# Reading an antibody interface with a bacterial HEAT repeat protein

The target, from a bacterial HEAT repeat domain-containing protein: MRRAVTEGLRIWTSRDYFKQHPEIAVQLLSKLNDDESEYVRKSVGNALKDISKKHEKLVINELEQWDLSKKTINQVYKYAMKYIQKKGGHAL

The starting antibody Fv: VH: QVQLVQSGAEVKKPGASVKVSCKAFGYTFTGYFMHWVRQAPGQGLEWVGWINPNSGITRYAQKFQGRVTMTRDTSISTAYMELSRLRSDDTAVYYCARLNIELGGAAFAYWGQGTMVTVSS VL: DIQMTQSPSSVSASVGDRVTIACQASQSIGNILNWYQQRPGKAPQLLIYKASTLASGVPSRFSGSGSGTDFTLTINSLQPEDFATYYCQQVYLSDRTFGGGTKLEIK

Here is the predicted structure of the unmutated complex.
């Protein structure tokens, strides 16, 4: 409970920070793409998805450098790509 | 040891299509994007696009939009690039390439041997 | 789109010479610039990544420098195997643009 609440508050504050500094936000979020917490991984993926709405190239540049053979990382990738895929008509 | 092995040379007429293959060895094929780069004779290198072999999602350089299709067959660890409505200036060596993600810098550390595609009337 | 201007387009030099090749980006790309060596009839090989870091197995006579828009590749004391074409590549923001190449020929 305490860790989940702390991560929720940190991500909320970082969301405002991420809007101002998208390149830094992408770097920091990427370090959490294999976090042990599914809650953190979902939050990371959704944050990257939101950033991709205005910074598509920045997000894709990071995602193409990920090791997608790890299932946890691939889950974050799928969340992160949801907006780009929907716009392009591709399935997950 | 990572290795990328491409299909053999092709001779095509203008208006035809060509499909080049790239078989991957020594790593988990679906874990890394496959890129394609071409080089016309005596000319420089030109990025064509990439495919995510896991999902099949692709991204193409604007110059090739509408004429290039990248696919893969995960059961044989093979990526494909198909270029349609060929014209003489599509004559080039076509390379597949992969990043070494441990290096950073999005650097192409692994290259196939290249596939010569000649388009002549 | 980021344009990469590479100069010179060719250079003639002798074994033992020092050669400098320049690459200029149309906008700042930080240090996200790579260099490739291509010998005749062969695929390109990674030489330098992130402007200044030598790839594995690359001799110390090669060096890279620069950041922002201006980058250089330097080869000290040319060897016979160094006569090849050299390409810079930017990878900023998912765009991948190569320089036009520099052909290094034996004098």
């Amino acid at each position: 409970m305490r860790r989940a609440v702390t991560e929720g508050l940190r991500i909320w504050t970082s969301r405002d920070y991420f809007k101002q500094h998208p390149e830094i936000a992408v770097q920091l979020l990427s370090k959490l793409n294999d976090d042990e917490s599914e809650y953190v991984r979902k939050s990371v993926g959704n944050a990257l998805k939101d950033i991709s709405k205005k910074h598509e190239k920045l997000v894709i540049n990071e995602l193409e450098q990920w090791d997608l053979s790890k299932k946890t990382i691939n889950q974050v990738y799928k969340y992160a790509m949801k907006y780009i895929q929907k716009k392009g008509g591709h399935a997950l | 040891q990572v290795q990328l092995v491409q299909s053999g040379a092709e001779v095509k007429k203008p208006g035809a299509s060509v499909k080049v293959s790239c078989k991957a060895f020594g790593y988990t094929f679906t874990g890394y994007f496959m890129h394609w780069v071409r080089q016309a004779p005596g000319q420089g290198l030109e990025w064509v696009g990439w495919i995510n072999p896991n999902s099949g999602i692709t991204r193409y350089a604007q110059k090739f939009q509408g004429r290039v299709t990248m696919t893969r067959d995960t059961s044989i660890s093979t990526a494909y690039m198909e270029l349609s409505r060929l014209r003489s200036d599509d004559t080039a060596v076509y390379y597949c390439a992969r990043l070494n993600i441990e290096l950073g810098g999005a650097a192409f550390a692994y290259w196939g041997q290249g596939t010569m595609v000649t388009v002549s009337s | 789109d980021i344009q990469m201007t590479q100069s010179p387009s060719s250079v003639s030099a002798s074994v033992g010479d020092r050669v400098t090749i320049a690459c200029q980006a149309s906008q700042s790309i930080g240090n996200i610039l790579n260099w490739y060596q291509q010998r005749p009839g062969k695929a390109p090989q990674l030489l330098i990544y992130k402007a200044s870091t030598l790839a594995s197995g690359v001799p110390s006579r090669f060096s890279g420098s620069g950041s922002g828009t201006d980058f250089t590749l330097t080869i000290n004391s040319l060897q016979p195997e160094d006569f090849a074409t050299y390409y810079c590549q930017q990878v900023y923001l998912s765009d991948r643009t190569f320089g036009g190449g520099t052909k290094l020929e034996i004098k």

Antibody residues carry H: or L: for the heavy or light chain, and target residues have no prefix. Numbering runs sequentially along each chain. Every structure and binding effect described here is predicted by computer, not measured.

The site includes a helical stretch from E56 to Q65, a loop containing D67, L68 and S69, and a second helix bearing Y77 and M81. In the starting model, CDR-L3 lies along the first helix, with salt bridges from L:D95 to K57 and L:R96 to E64. CDR-H1 meets the loop, CDR-H3 rests on Q65 and D67, and CDR-H2 spans both helices. Each variant is made from, and compared with, the incumbent, the best design so far.

## V to A at position L:91

Under this CDR-L3 substitution, predicted affinity goes up. Valine only grazes N61, whereas alanine hydrogen-bonds to it through the backbone. L:S94 gives up its own backbone bond to N61, but L:Y92 gains packing against L58, L:L93 against K57 and H:L99 against E64. A smaller side chain probably lets the loop settle against the helix. This variant becomes the incumbent.

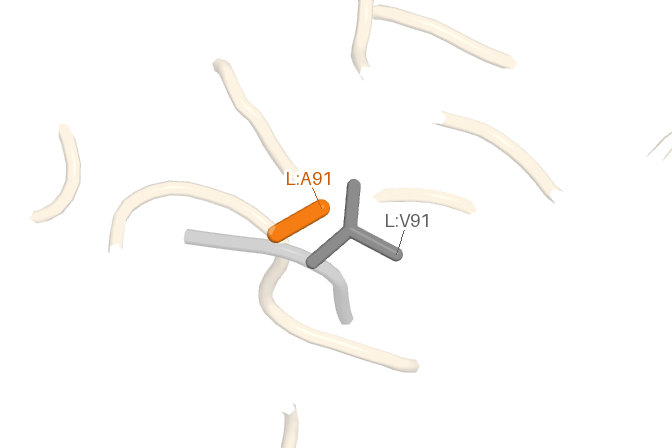
V to A at L:91, with the old side chain gray and the new one orange; target residues, blue in the close-ups, are too distant to appear here. These views use one predicted model apiece and draw its polar contacts as dashes; the discussion ignores those that don't recur across predictions.

## Y to H at position H:32

The histidine variant looks like a wash in the prediction. Both rings merely brush D67, so this CDR-H1 side chain has little contact to lose. The incumbent keeps tyrosine.

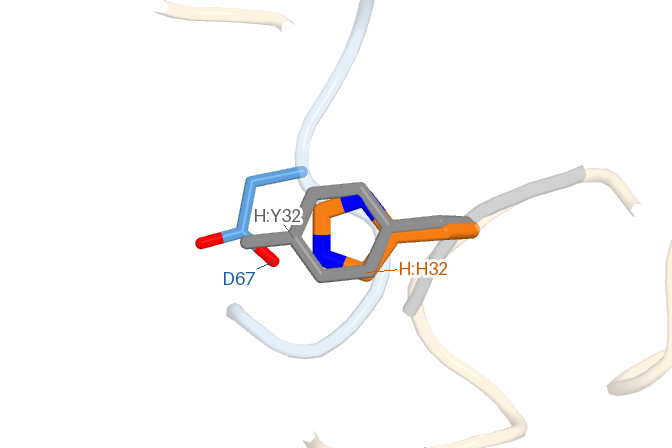
Y to H at H:32, beside target D67.

## F to L at position H:33

Against the incumbent, the leucine variant is predicted to bind far worse. In CDR-H1, phenylalanine lies against E64, L68 and Y77, joining both helices and the loop between them. Leucine yields no reliable bound model, so its contacts cannot be read. A broad, flat ring may be needed to fill this junction, and phenylalanine stays.

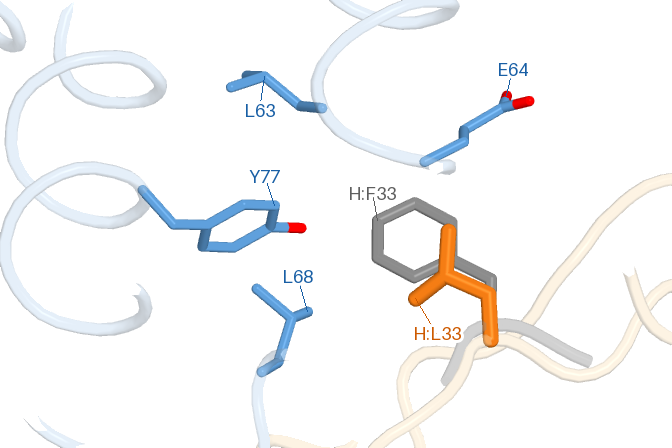
F to L at H:33, with target L63, E64, L68 and Y77.

## N to F at position H:52

Phenylalanine at this CDR-H2 position is a predicted improvement on the incumbent. Asparagine hydrogen-bonds to Y77, while the new ring rests against both Y77 and L68, suggesting that this patch rewards nonpolar cover.

The neighbors adjust too. H:S55 now bonds to Y77, H:H35 replaces H:W50 as a hydrogen-bond partner of E64, and H:F33 picks up packing against I60 as H:R59 loses it. The substitution is carried forward.

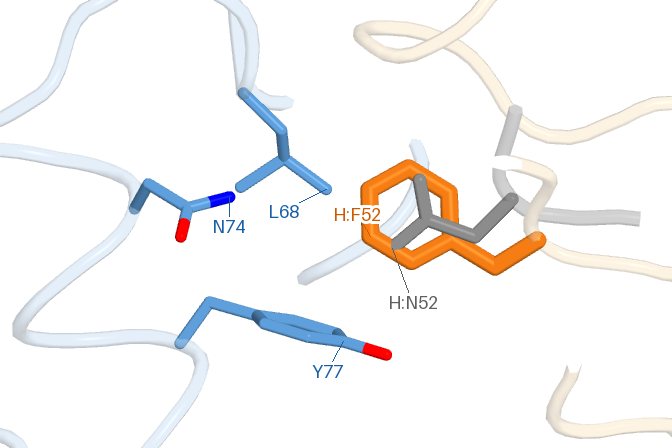
N to F at H:52, with target L68, N74 and Y77.

## S to G at position L:94

Modelled engagement of the target wanes with glycine. Serine nestles against K57, I60 and N61 and hydrogen-bonds to the K57 backbone, but glycine only skims K57 and N61. Packing also disappears between H:F33 and I60, L:Y92 and L58, and L:D95 and K57. Removing the side chain and freeing the backbone plausibly loosens CDR-L3, and serine is retained.

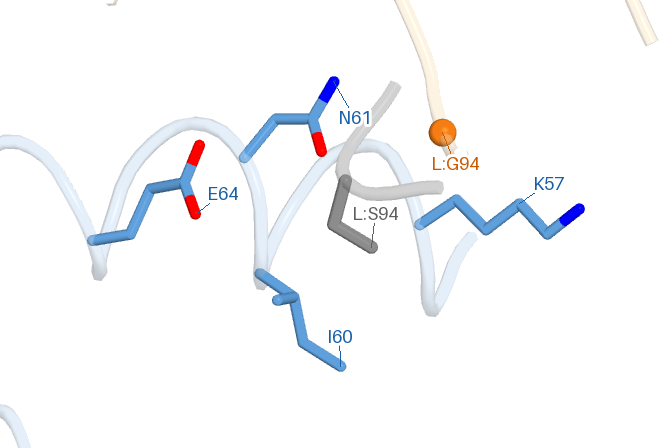
S to G at L:94, with target K57, I60, N61 and E64.

## I to N at position L:32

What asparagine does to predicted binding here is essentially nothing. Neither residue makes a lasting target contact from this CDR-L1 position, which may be why the change in polarity passes unnoticed. The incumbent stands.

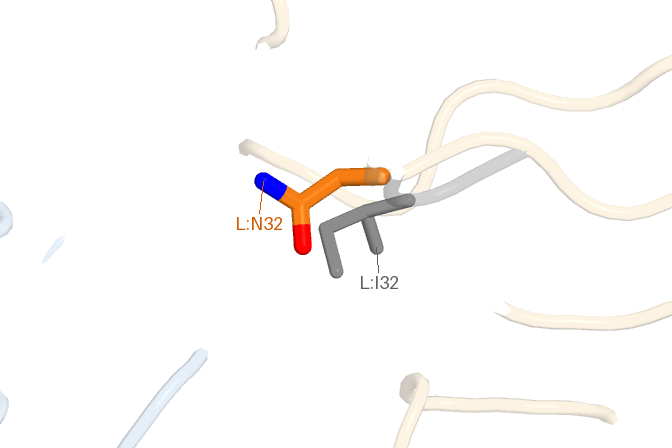
I to N at L:32, with no target residue near enough to draw.

## S to D at position H:55

With aspartate in this part of CDR-H2, computed affinity rises. Serine already hydrogen-bonds to Y77, and aspartate keeps a bond while also packing against that tyrosine. A carboxylate is a good acceptor for a phenolic hydroxyl, and its longer reach may give a closer fit. This substitution joins L:A91 and H:F52 in the incumbent.

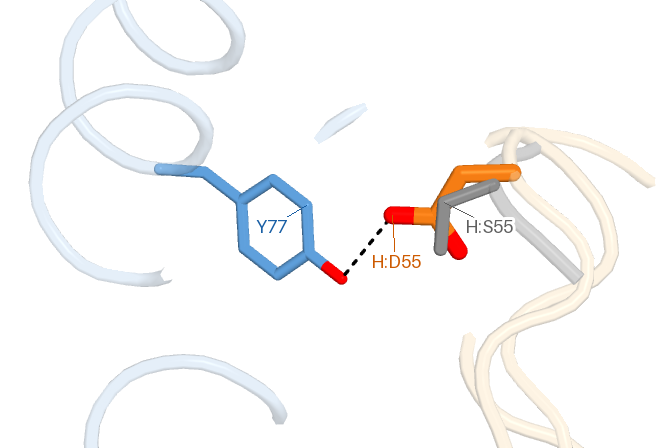
S to D at H:55, beside target Y77.

## Y to N at position H:32

In the model, the asparagine variant looks no better or worse. Tyrosine's glancing contact with D67 disappears and nothing steady replaces it. Together with the histidine result, this suggests that the ring contributes little to the interface. The substitution is not kept.

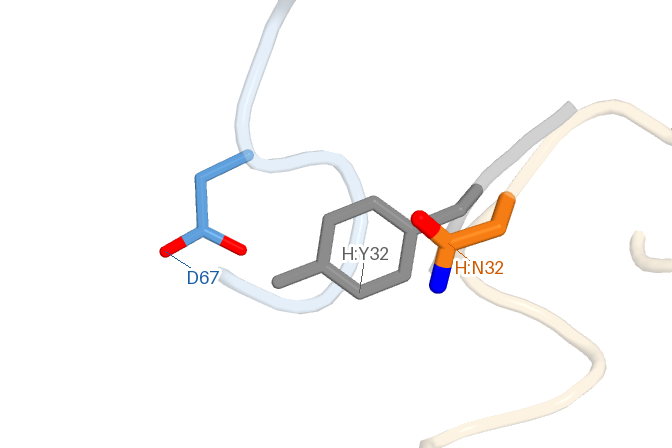
Y to N at H:32, with target D67.

## E to A at position H:102

Set against the incumbent, the alanine variant is equivalent in predicted binding. Although the position belongs to CDR-H3, neither side chain holds a contact with the target, so the negative charge appears dispensable. The incumbent is unchanged.

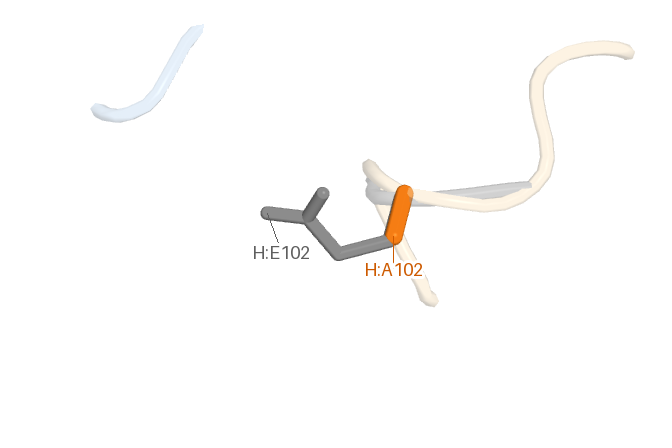
E to A at H:102, with no target residue within drawing distance.

## A to L at position L:91

Leucine marks a regression in predicted binding. Alanine's backbone hydrogen bond to N61 gives way to a faint touch, much as with the original valine. H:A106 gains a backbone bond to Q65, but H:F33 loses its packing with I60, L:Y92 its packing with L58, and H:R59 its bond to the G88 backbone. Bulk here seems to keep the backbone from seating properly. Alanine stays.

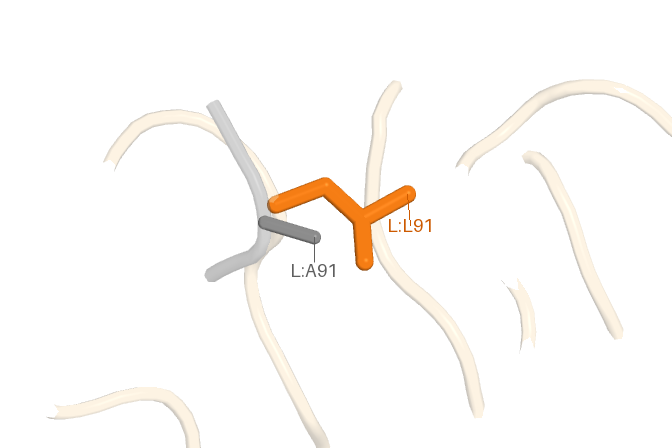
A to L at L:91, with no target residue close enough to show.

## S to T at position L:94

Predicted engagement persists unchanged with threonine. It preserves the backbone-to-backbone bond with K57 and the packing against K57, I60 and N61, while exchanging serine's other bond to K57 for one to E64. Elsewhere, H:F33 lets go of I60 and H:R59 of the G88 backbone. The contrast with glycine suggests that either small hydroxyl side chain can support the loop. Serine remains.

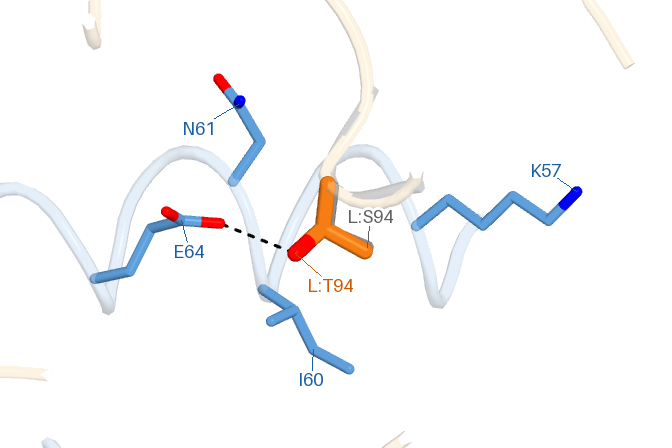
S to T at L:94, among target K57, I60, N61 and E64.

## N to Y at position H:54

Relative to the incumbent, tyrosine does essentially nothing to computed binding. Asparagine in this CDR-H2 position now only brushes N74, whereas tyrosine lies against it and hydrogen-bonds to both N74 and K78. The richer contacts do not explain the flat result, and asparagine is kept.

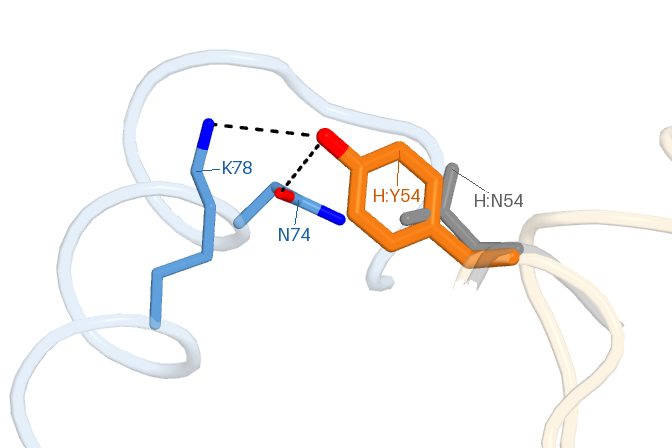
N to Y at H:54, with target N74 and K78.

## G to F at position H:31

Under this CDR-H1 substitution, expected affinity holds steady. Glycine's backbone bond to the L68 backbone is replaced by packing against L68 and S69. Meanwhile, H:F33 stops packing against L68 and H:D55 against Y77. The gains and losses may cancel, and the incumbent keeps glycine.

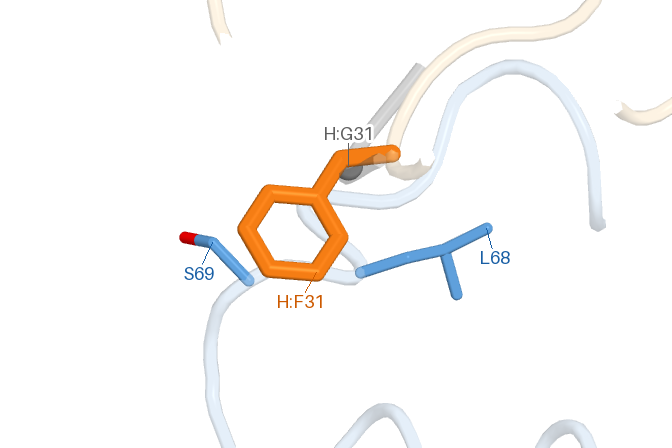
G to F at H:31, with target L68 and S69.

## G to Q at position H:104

The glutamine variant looks like a wash for predicted binding. Glycine grazes Q65 from CDR-H3, and glutamine finds no consistent partner despite its length, perhaps because it points toward solvent. It is not carried forward.

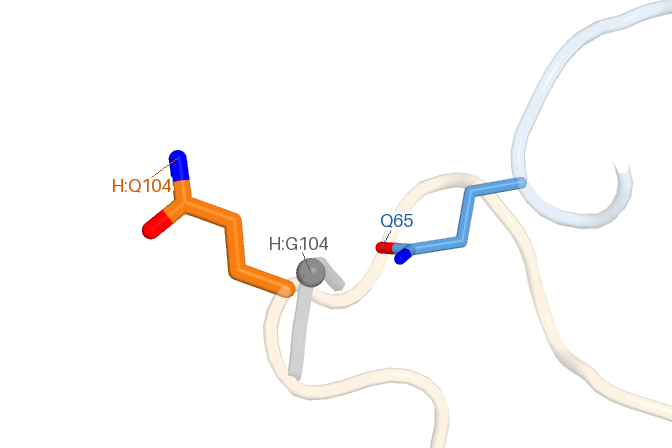
G to Q at H:104, with target Q65.

## L to F at position L:93

Compared with the incumbent, the phenylalanine variant is predicted to bind about equally well. Both side chains rest on K57 and L58, although with the larger ring, neighboring L:S94 loses its packing against K57 and a bond to that residue's backbone. Leucine apparently supplies enough nonpolar surface already, and it stays.

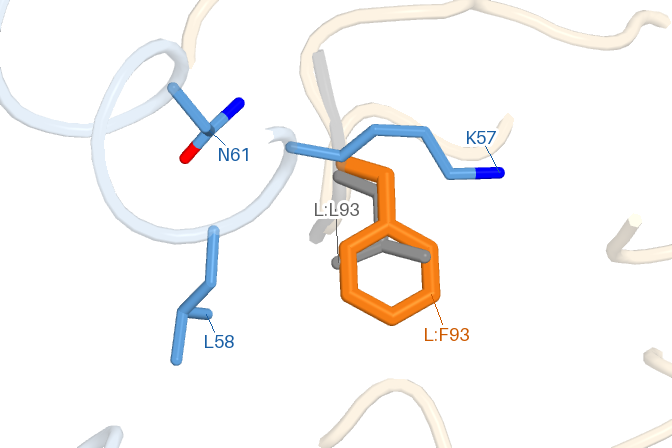
L to F at L:93, with target K57, L58 and N61.

## G to E at position H:56

Glutamate registers no real change in modelled binding. Its CDR-H2 neighbors H:D55 and H:I57 both touch the target, yet neither residue tried here does so steadily. The added charge seems to have no partner, and the incumbent stands.

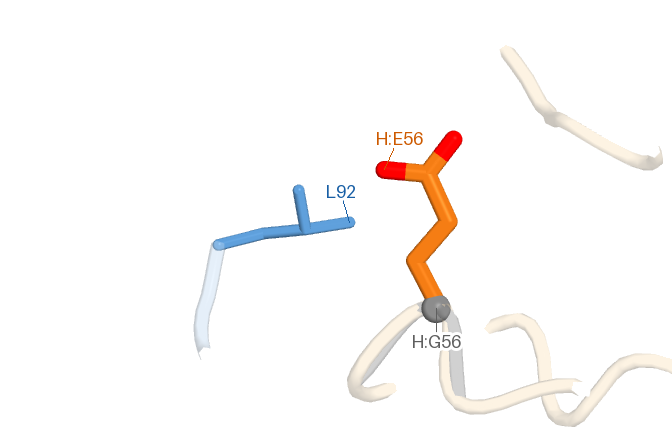
G to E at H:56, with target L92.

## F to I at position H:33

Predicted engagement wanes in the isoleucine variant. Phenylalanine reaches I60, E64, L68 and Y77 in the incumbent, while isoleucine keeps only E64 and L68. H:H35 also loses its bond to E64, H:D55 its packing with Y77, and H:I57 its packing with M81.

New contacts from H:W50 to E64 and H:R59 to I60 evidently fall short of compensating. As with leucine, being hydrophobic seems insufficient without the ring's shape and reach. Phenylalanine is retained.

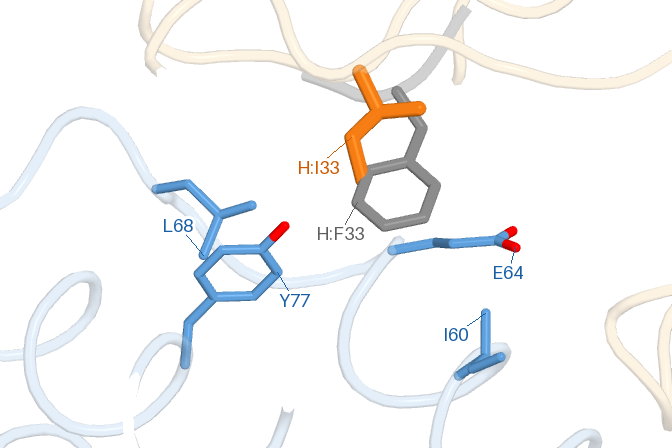
F to I at H:33, with target I60, E64, L68 and Y77.

## A to G at position H:106

What glycine does to expected binding here is next to nothing. Alanine's packing against Q65 is replaced by backbone hydrogen bonds to Q65 from H:G106 and H:G105. CDR-H3 appears able to meet this glutamine in either way, and alanine stays.

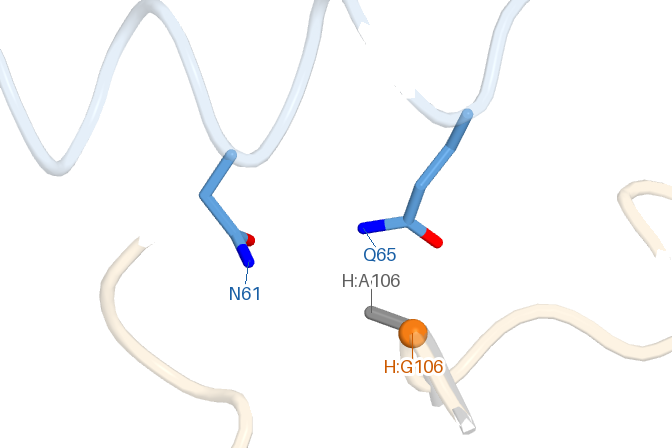
A to G at H:106, with target N61 and Q65.

## The resulting design

The best design overall is: VH: QVQLVQSGAEVKKPGASVKVSCKAFGYTFTGYFMHWVRQAPGQGLEWVGWIFPNDGITRYAQKFQGRVTMTRDTSISTAYMELSRLRSDDTAVYYCARLNIELGGAAFAYWGQGTMVTVSS VL: DIQMTQSPSSVSASVGDRVTIACQASQSIGNILNWYQQRPGKAPQLLIYKASTLASGVPSRFSGSGSGTDFTLTINSLQPEDFATYYCQQAYLSDRTFGGGTKLEIK

It carries V to A at position L:91, N to F at position H:52 and S to D at position H:55. It is predicted to bind far better than the start, and its interface is modelled with confidence.

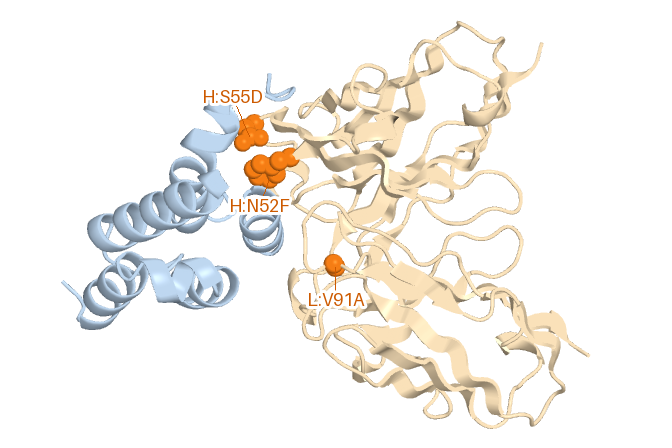
The whole final complex, with the target pale blue, the antibody pale orange and the side chains that differ from the start as orange spheres.

## What this target wants from a binder

The predictions favor aromatic cover over L68 and Y77. Phenylalanine at H:33 bridges that patch to I60 and E64, phenylalanine at H:52 adds packing, and aspartate at H:55 both bonds to Y77 and lies against it.

Along the first helix, they favor a closely seated CDR-L3, with alanine at L:91, serine or threonine at L:94, and leucine or phenylalanine at L:93. Salt bridges from H:R59 to E56, L:D95 to K57 and L:R96 to E64 appear in both the starting and final models, though no variant tests them.

The substitutions to avoid, on these predictions, are leucine or isoleucine at H:33, larger branched side chains at L:91 and glycine at L:94. Those tried at H:31, H:32, H:54, H:56, H:102, H:104, H:106 and L:32 make little difference, even when they add hydrogen bonds. Predicted affinity responds most to the fit around L68 and Y77 and to how CDR-L3 meets the helix from K57 to N61.